Substitutions in a nanobody designed against an Xcc1710-like protein

The starting design is a nanobody (VHH) modelled against an Xcc1710-like domain-containing protein from Pseudomonadota. Its three CDR loops and part of its framework rest on a patch of target helices and loops. The structures and binding outcomes described here are predictions, with no measurements behind them.

Target sequence: MKLSPLLSKDKQVIKAYDSSGFDVNGKHYNASIFVTSNQTEIWNVEGDPQKLKYSDFEEYISNKNLDVLLVGTGIKFVMIPQQLRQSMRNVGIGVECMDTAAGCRTYNILLSEGRSVAAALMIAG

Starting design: QVQLQESGGGLVQAGGSLRLSCAASGSIFSNYTMTWYRQAPGKQREWVATMFKNGGTVYASSVEGRFTLSRDNAKNTVYLQMNSLKPEDTAVYYCNLAVNDDNYWGQGTQVTVSS

This is the structural model for those sequences.
Amino acid sequence: MKLSPLLSKDKQVIKAYDSSGFDVNGKHYNASIFVTSNQTEIWNVEGDPQKLKYSDFEEYISNKNLDVLLVGTGIKFVMIPQQLRQSMRNVGIGVECMDTAAGCRTYNILLSEGRSVAAALMIAG
Amino acid sequence: QVQLQESGGGLVQAGGSLRLSCAASGSIFSNYTMTWYRQAPGKQREWVATMFKNGGTVYASSVEGRFTLSRDNAKNTVYLQMNSLKPEDTAVYYCNLAVNDDNYWGQGTQVTVSS
Repeated sequence: MKLSPLLSKDKQVIKAYDSSGFDVNGKHYNASIFVTSNQTEIWNVEGDPQKLKYSDFEEYISNKNLDVLLVGTGIKFVMIPQQLRQSMRNVGIGVECMDTAAGCRTYNILLSEGRSVAAALMIAG
Repeated sequence: QVQLQESGGGLVQAGGSLRLSCAASGSIFSNYTMTWYRQAPGKQREWVATMFKNGGTVYASSVEGRFTLSRDNAKNTVYLQMNSLKPEDTAVYYCNLAVNDDNYWGQGTQVTVSS
């Protein structure tokens, strides 16, 4: 699916996604990604959202000033561990969990609203 | 415009303590994330500890229980108290300040722990 951005060309905007990966500002990623307004990184994570833990995010959030973390769990929504939600809340980051397609769309919306948002997105396929 | 200055490094015997400081100057608000990294000779830079903007702290497993972050907002300074130091803690320690979408780095301070 292709998304039409309303943001400036300087920000990392998810332009398209499918079962094979993501297009962020014209660059293709064929892996899970961690994206913020100024950076897109390969997210080195195992594919089971139920096993996600704080350490899967630590290197990505430690040098960022974030309010919200979106977790895209792949082709369908999968509940992430409550311990992870609590760990993030303890450091002031609100977590929203959804399927990856919803994560891509929600990230672009929150980014366009000027929110300090990151999206950790598992491949949907 | 933000400038960071690390200090407090030095030579210490194993089991000793040091307190590192990261002082920020310029237009800074209390709404920042501060992270300490370290780099030993021949190794990649590694994450040590983070203080998030709400004051919450997290530590690498190798330092948890021995290192403690604290903050003095009046001085725009974050401290890393390092206790029970080991030779493995020998490295150049760098602070990183994240404010909004910007990151600022200090020049580093050397910590050497002799056995």

Numbering runs sequentially along each chain, without an antibody scheme. The center of the site is the target loop from Ser62 to Asp67. Binder Asn31, Thr33, Thr35, Tyr37, Lys53 and Asn103 hydrogen bond to it, and Lys53 also forms a salt bridge with target Asp67. Alongside, binder Phe52 lies on a hydrophobic patch, while binder Asp101 reaches target Ser37 and Asn38.

All substitutions are in the binder. Each mutant is made from and compared with the parent sequence, meaning the best design so far.

The first mutant changes Ile28 to Thr, Tyr32 to Asn and Met34 to Leu in CDR1. Tyr32 grazes target Asn65, and the other two make no lasting contact. Predicted affinity decreases sharply, and no reliable pose emerges. Such sparse contacts do not explain the loss, though an altered loop shape might.

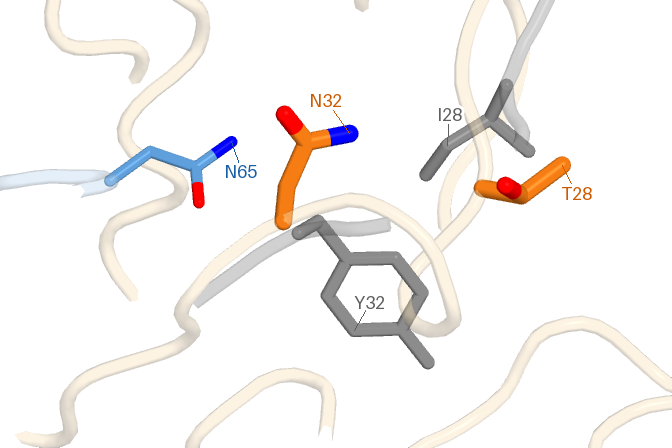
Tyr32 to Asn and Ile28 to Thr are overlaid on the parent pose near target Asn65, with old side chains gray, new ones orange and target residues blue. The close-ups each come from a single predicted structure, whose polar contacts are dashed; the text follows the consensus of the predictions, so the two can differ.

Next come Asn54 to Glu in CDR2 and Ala98 to Ser in CDR3. Asn54 hydrogen bonds to the backbone of target Asn90 and lies against Val91 and Gly92, while Ala98 touches target Lys64. The predicted effect is strongly negative, leaving the binder's placement uncertain. Glutamate cannot donate a hydrogen bond as asparagine can, which may matter, although the serine could also contribute.

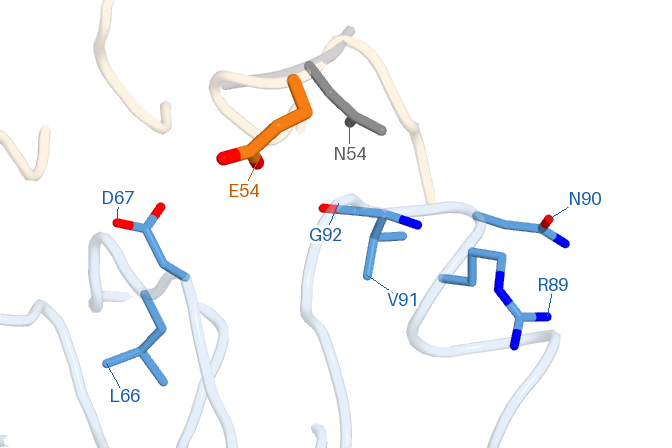
Asn54 to Glu is overlaid on the parent pose beside target Asn90, Val91 and Gly92.

Thr35 to Leu in CDR1 is paired with Phe52 to Tyr in CDR2. Thr35 hydrogen bonds to the backbone of target Ser62, and Phe52 covers target Ile61, Val91 and Ile93. A large decrease in predicted affinity follows, without a dependable pose. Plausibly both are mismatched, since leucine removes a bonding hydroxyl and tyrosine brings one to a nonpolar surface.

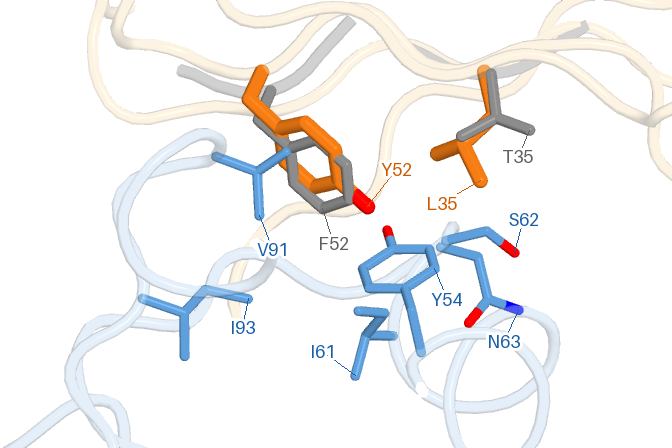
Phe52 to Tyr and Thr35 to Leu appear on the parent pose with target Ile61, Ser62, Val91 and Ile93.

Another mutant alters the same contacts with Thr35 to Ile and Phe52 to Val, adding Asn96 to His at a CDR3 position that brushes target Asn63. Predicted affinity falls steeply, and the complex is poorly defined. Isoleucine keeps threonine's branching but lacks its hydroxyl, and valine may be too short to replace the ring.

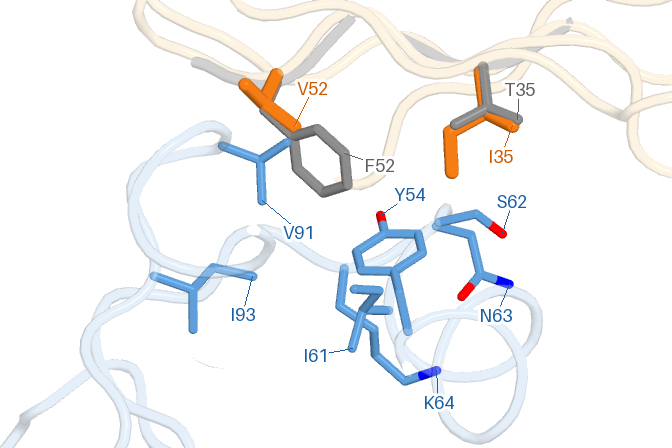
Phe52 to Val and Thr35 to Ile appear on the parent pose near target Ile61, Ser62 and Val91.

Val58 to Ser in CDR2 comes with Asn100 to Gly in CDR3. Val58 rests against target Tyr54, whereas Asn100 only skims target Asn65. Predicted affinity increases, and this mutant becomes the parent sequence. Ser58 now hydrogen bonds to target Tyr54, while Gly100 remains marginal. In the framework, Trp47 gains contact with target Glu59 and Ser62, including a hydrogen bond to the serine, as binder Tyr37 loses its own bond there. A polar partner for the target tyrosine probably helps, but its share cannot be separated from the glycine's.

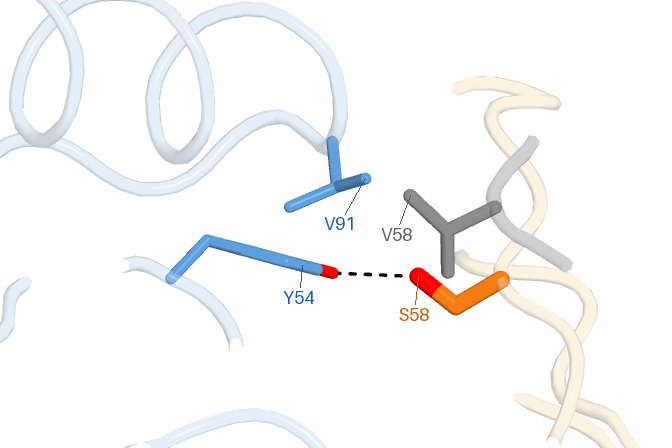
Val58 to Ser is shown with target Tyr54 and Val91.

Further along CDR3, Asp102 to Gln accompanies Asn103 to Gln. Asp102 has no stable partner, and Asn103 hydrogen bonds to the backbone of target Asn63. The predicted effect is about neutral, so neither is kept. Gln102 stays unengaged, and Gln103 preserves the bond while adding packing against that asparagine. Binder Asp101, however, loses its bond to target Ser37, so gain and loss may cancel.

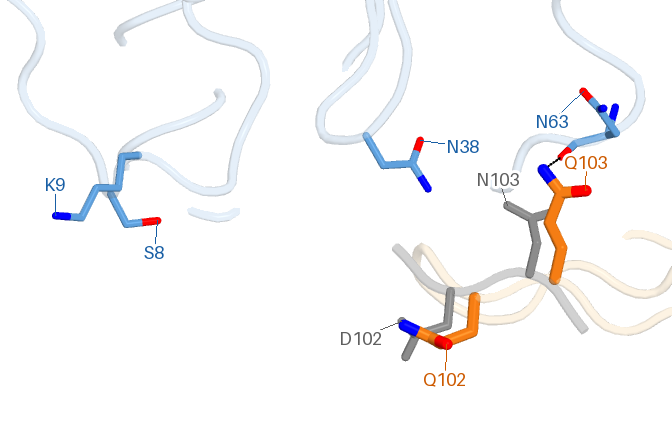
Asn103 to Gln and Asp102 to Gln are shown with target Asn38 and Asn63.

The next mutant combines Thr35 to Tyr, Ala98 to Leu and Asp101 to Asn. In the current parent, Thr35 bonds to the backbone of target Asn63, Ala98 meets target Lys64, and Asp101 in CDR3 bonds to target Ser37 and Asn38. Predicted affinity decreases greatly, with no trustworthy placement. The larger residues at 35 and 98 may crowd the central target loop.

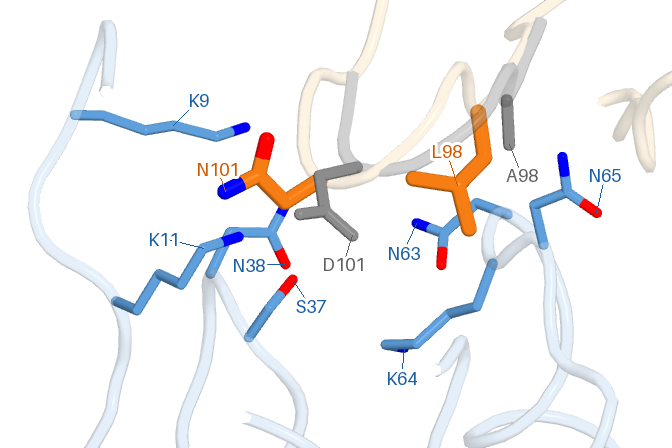
Asp101 to Asn and Ala98 to Leu are laid over the parent pose near target Ser37, Asn38 and Lys64.

Within CDR2, Lys53 to Leu, Gly56 to Asn and Ser58 to Ile are made together. Lys53 engages target Asn65 and Asp67, Gly56 just reaches target Asn90, and Ser58 bonds to target Tyr54. The predicted effect is large and negative. The binder adopts a different pose, with Leu53 against target Phe77, Asn56 hydrogen bonded to target Glu96, and Ile58 against target Leu110. Losing the salt bridge and hydrogen bonds probably undermines the original arrangement, and the new contacts do not appear to compensate.

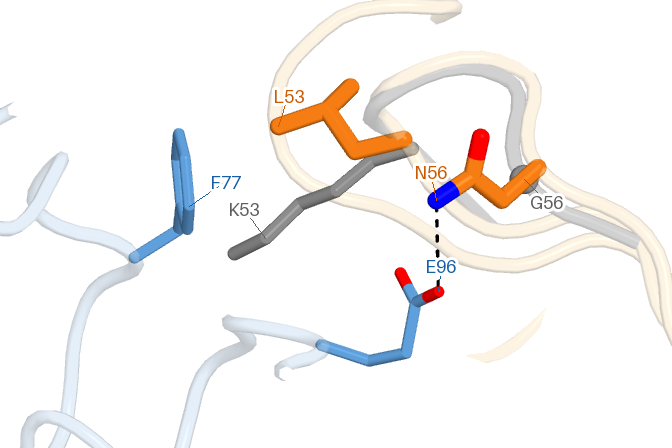
Lys53 to Leu and Gly56 to Asn are shown with target Phe77 and Glu96, with the parent overlaid on the mutant's pose.

Asn31 to Arg in CDR1 joins Phe52 to Ile and Gly56 to Tyr. Asn31 bonds through its backbone to target Asn65, Phe52 sits on target Ile61 and Val91, and Gly56 borders target Asn90. Predicted affinity drops far below the parent's, and the pose is unresolved. Isoleucine is hydrophobic but may lack the shape the patch needs, and the two bulky additions could also interfere.

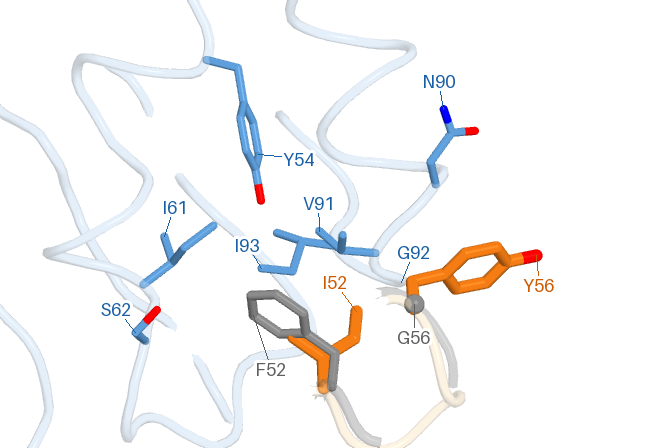
Phe52 to Ile and Gly56 to Tyr are overlaid on the parent pose near target Ile61, Asn90 and Val91.

Another combination is Thr33 to Pro in CDR1, Phe52 to Asn and Asp101 to Trp. Thr33 bonds to the backbone of target Lys64, Phe52 covers the hydrophobic patch, and Asp101 holds target Ser37 and Asn38. The result is a strongly negative predicted effect, with no clear binding mode. Any of the three could be responsible, as they remove a hydroxyl, a nonpolar ring and a carboxylate that all meet the target.

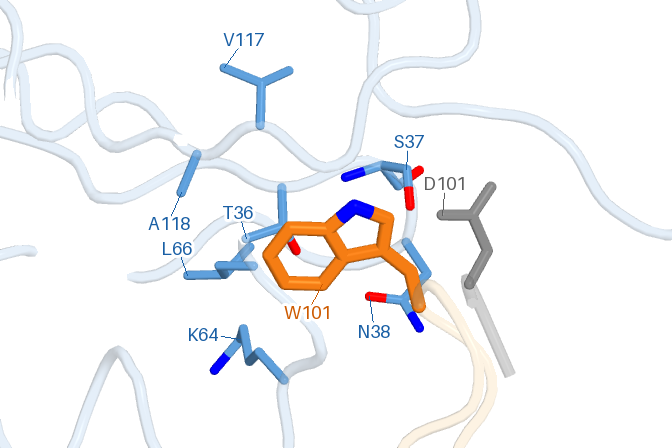
Asp101 to Trp appears on the parent pose beside target Ser37, Asn38 and Lys64.

Lys53 to Tyr and Gly100 to Thr replace, respectively, the partner of target Asp67 and Asn65 and a residue at the fringe of that asparagine. Predicted affinity decreases steeply, and new contacts cannot be assigned. The missing positive charge is a likely cause, consistent with the earlier Leu53 mutant, though neither isolates it.

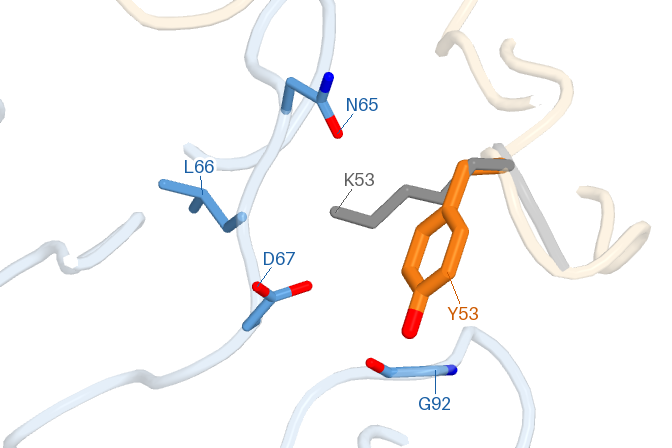
Lys53 to Tyr is laid over the parent pose near target Asn65 and Asp67.

Phe29 to Ile, at a CDR1 position without persistent target contact, is combined with Ser58 to Asp, at the hydrogen bond to target Tyr54. Here the predicted effect is heavily negative, and the binder has no settled position. Aspartate might be repelled by nearby target Glu58, or Phe29 might support CDR1 from within.

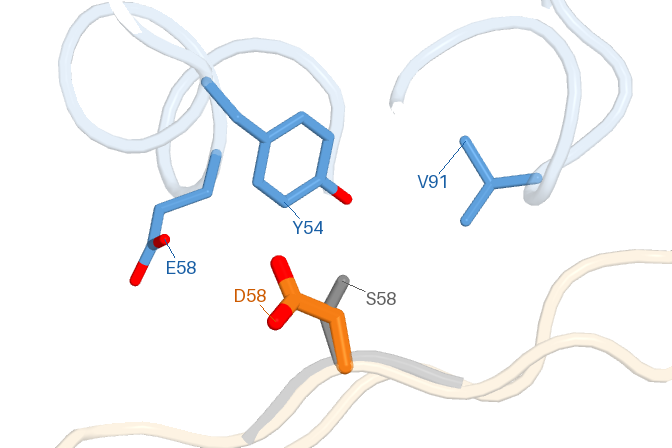
Ser58 to Asp is overlaid on the parent pose with target Tyr54, Glu58 and Val91.

Thr35 to Tyr, Ala98 to Phe and Gly100 to Phe put rings at positions that meet target Asn63, Lys64 and, faintly, Asn65. Predicted affinity falls by a wide margin, without a credible pose. As in the other mutant enlarging both 35 and 98, there may be too little room beside the target loop.

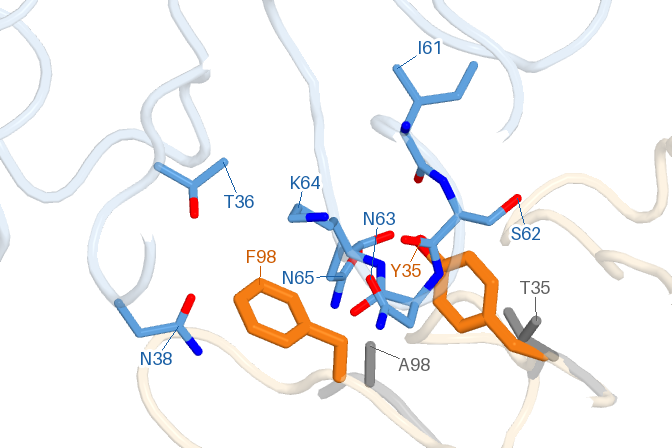
Thr35 to Tyr and Ala98 to Phe appear on the parent pose along target Ser62, Asn63, Lys64 and Asn65.

Back in CDR1, a mutant carries Ile28 to Thr, Tyr32 to Ser and Met34 to Leu. Of the old residues, only Tyr32 lightly contacts the target, at Asn65. The predicted effect is positive, and all three enter the parent sequence. Thr28 and Leu34 make no lasting contact, Ser32 remains peripheral, and binder Lys53 loses its packing against target Asn65, so the contacts do not explain the gain. The first mutant has Asn instead of Ser at 32, suggesting that this position influences loop shape, but it also lacks Ser58 and Gly100, which clouds the comparison.

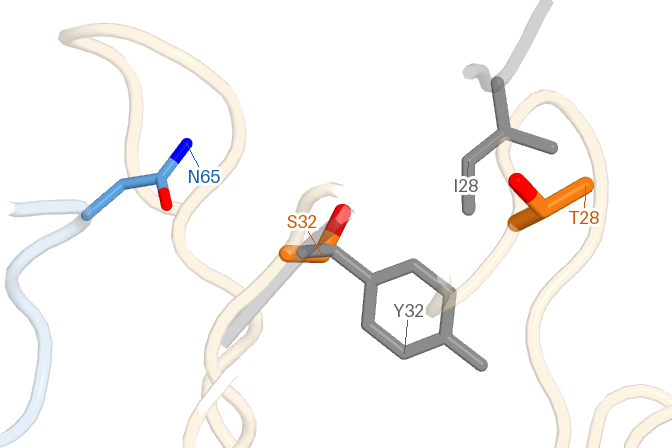
Tyr32 to Ser and Ile28 to Thr are shown with target Asn65.

Thr33 to Tyr is then paired with Thr50 to Tyr in CDR2. Thr33 bonds to the backbone of target Lys64, while Thr50 both touches and hydrogen bonds to target Ser62. Predicted affinity decreases sharply, leaving no reliable complex. Tyrosine retains a hydroxyl but probably holds it too far out to reproduce these close bonds.

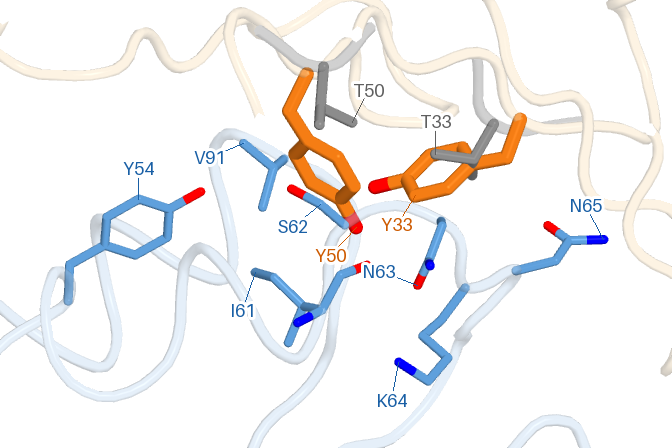
Thr50 to Tyr and Thr33 to Tyr are overlaid on the parent pose near target Ser62 and Lys64.

Ser32 to Asn, Thr33 to Lys and Phe52 to Ile alter residues that respectively graze target Asn65, bond to the backbone of target Lys64 and cover target Ile61 and Val91. The predicted effect is strongly negative, and the pose is doubtful. Losing the hydroxyl or the ring could account for it, as could Asn32, which also occurs in the first mutant.

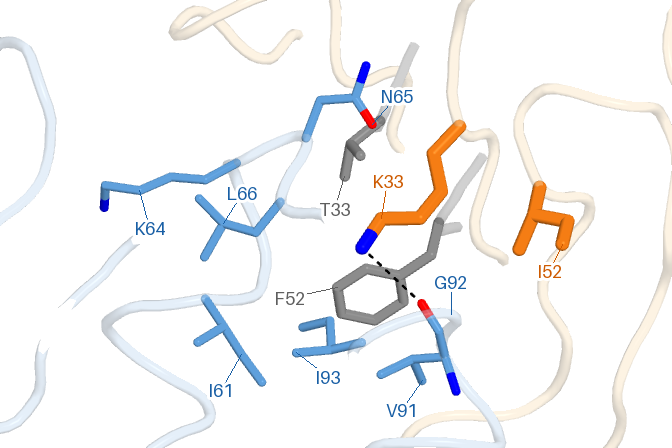
Thr33 to Lys and Phe52 to Ile are shown with target Ile61, Lys64 and Val91.

The best design overall carries Ile28 to Thr, Tyr32 to Ser, Met34 to Leu, Val58 to Ser and Asn100 to Gly. Its predicted affinity is far above the starting design's, and its interface is modelled with confidence.

Final design: QVQLQESGGGLVQAGGSLRLSCAASGSTFSNSTLTWYRQAPGKQREWVATMFKNGGTSYASSVEGRFTLSRDNAKNTVYLQMNSLKPEDTAVYYCNLAVGDDNYWGQGTQVTVSS

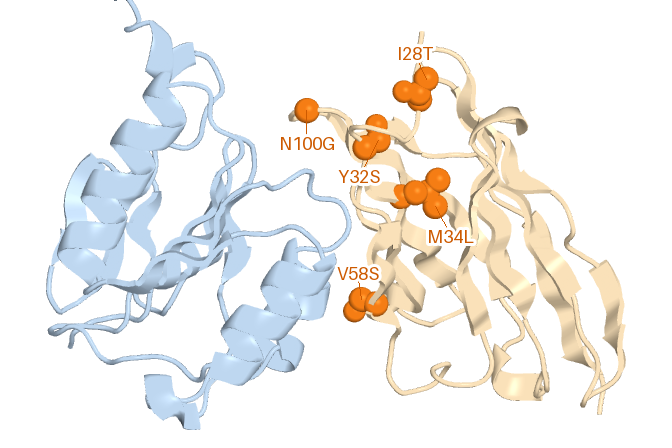
The final complex shows the target in pale blue and the binder in pale orange, with side chains that differ from the start as orange spheres.

Against this target, the predictions favor small binder residues along the loop from target Ser62 to Asn65: threonines at 33, 35 and 50, and alanine at 98. Around them, they favor Phe52 on target Ile61 and Val91, a positive Lys53 opposite target Asp67, and Trp47 against target Glu58, Glu59 and Ser62. Binder Asn54, Asp101, the backbone of Asn31 and an amide side chain at 103 supply further hydrogen bonds.

The predicted gains come from smaller or similarly sized residues at the margins: a neutral Ser58 facing target Tyr54 together with Gly100, and Thr28, Ser32 and Leu34 as a set. The predictions argue against adding bulk beside the central loop, replacing Phe52, removing the charge at 53, or placing acidic residues at binder positions 54 and 58, although each warning rests on mutants with more than one substitution.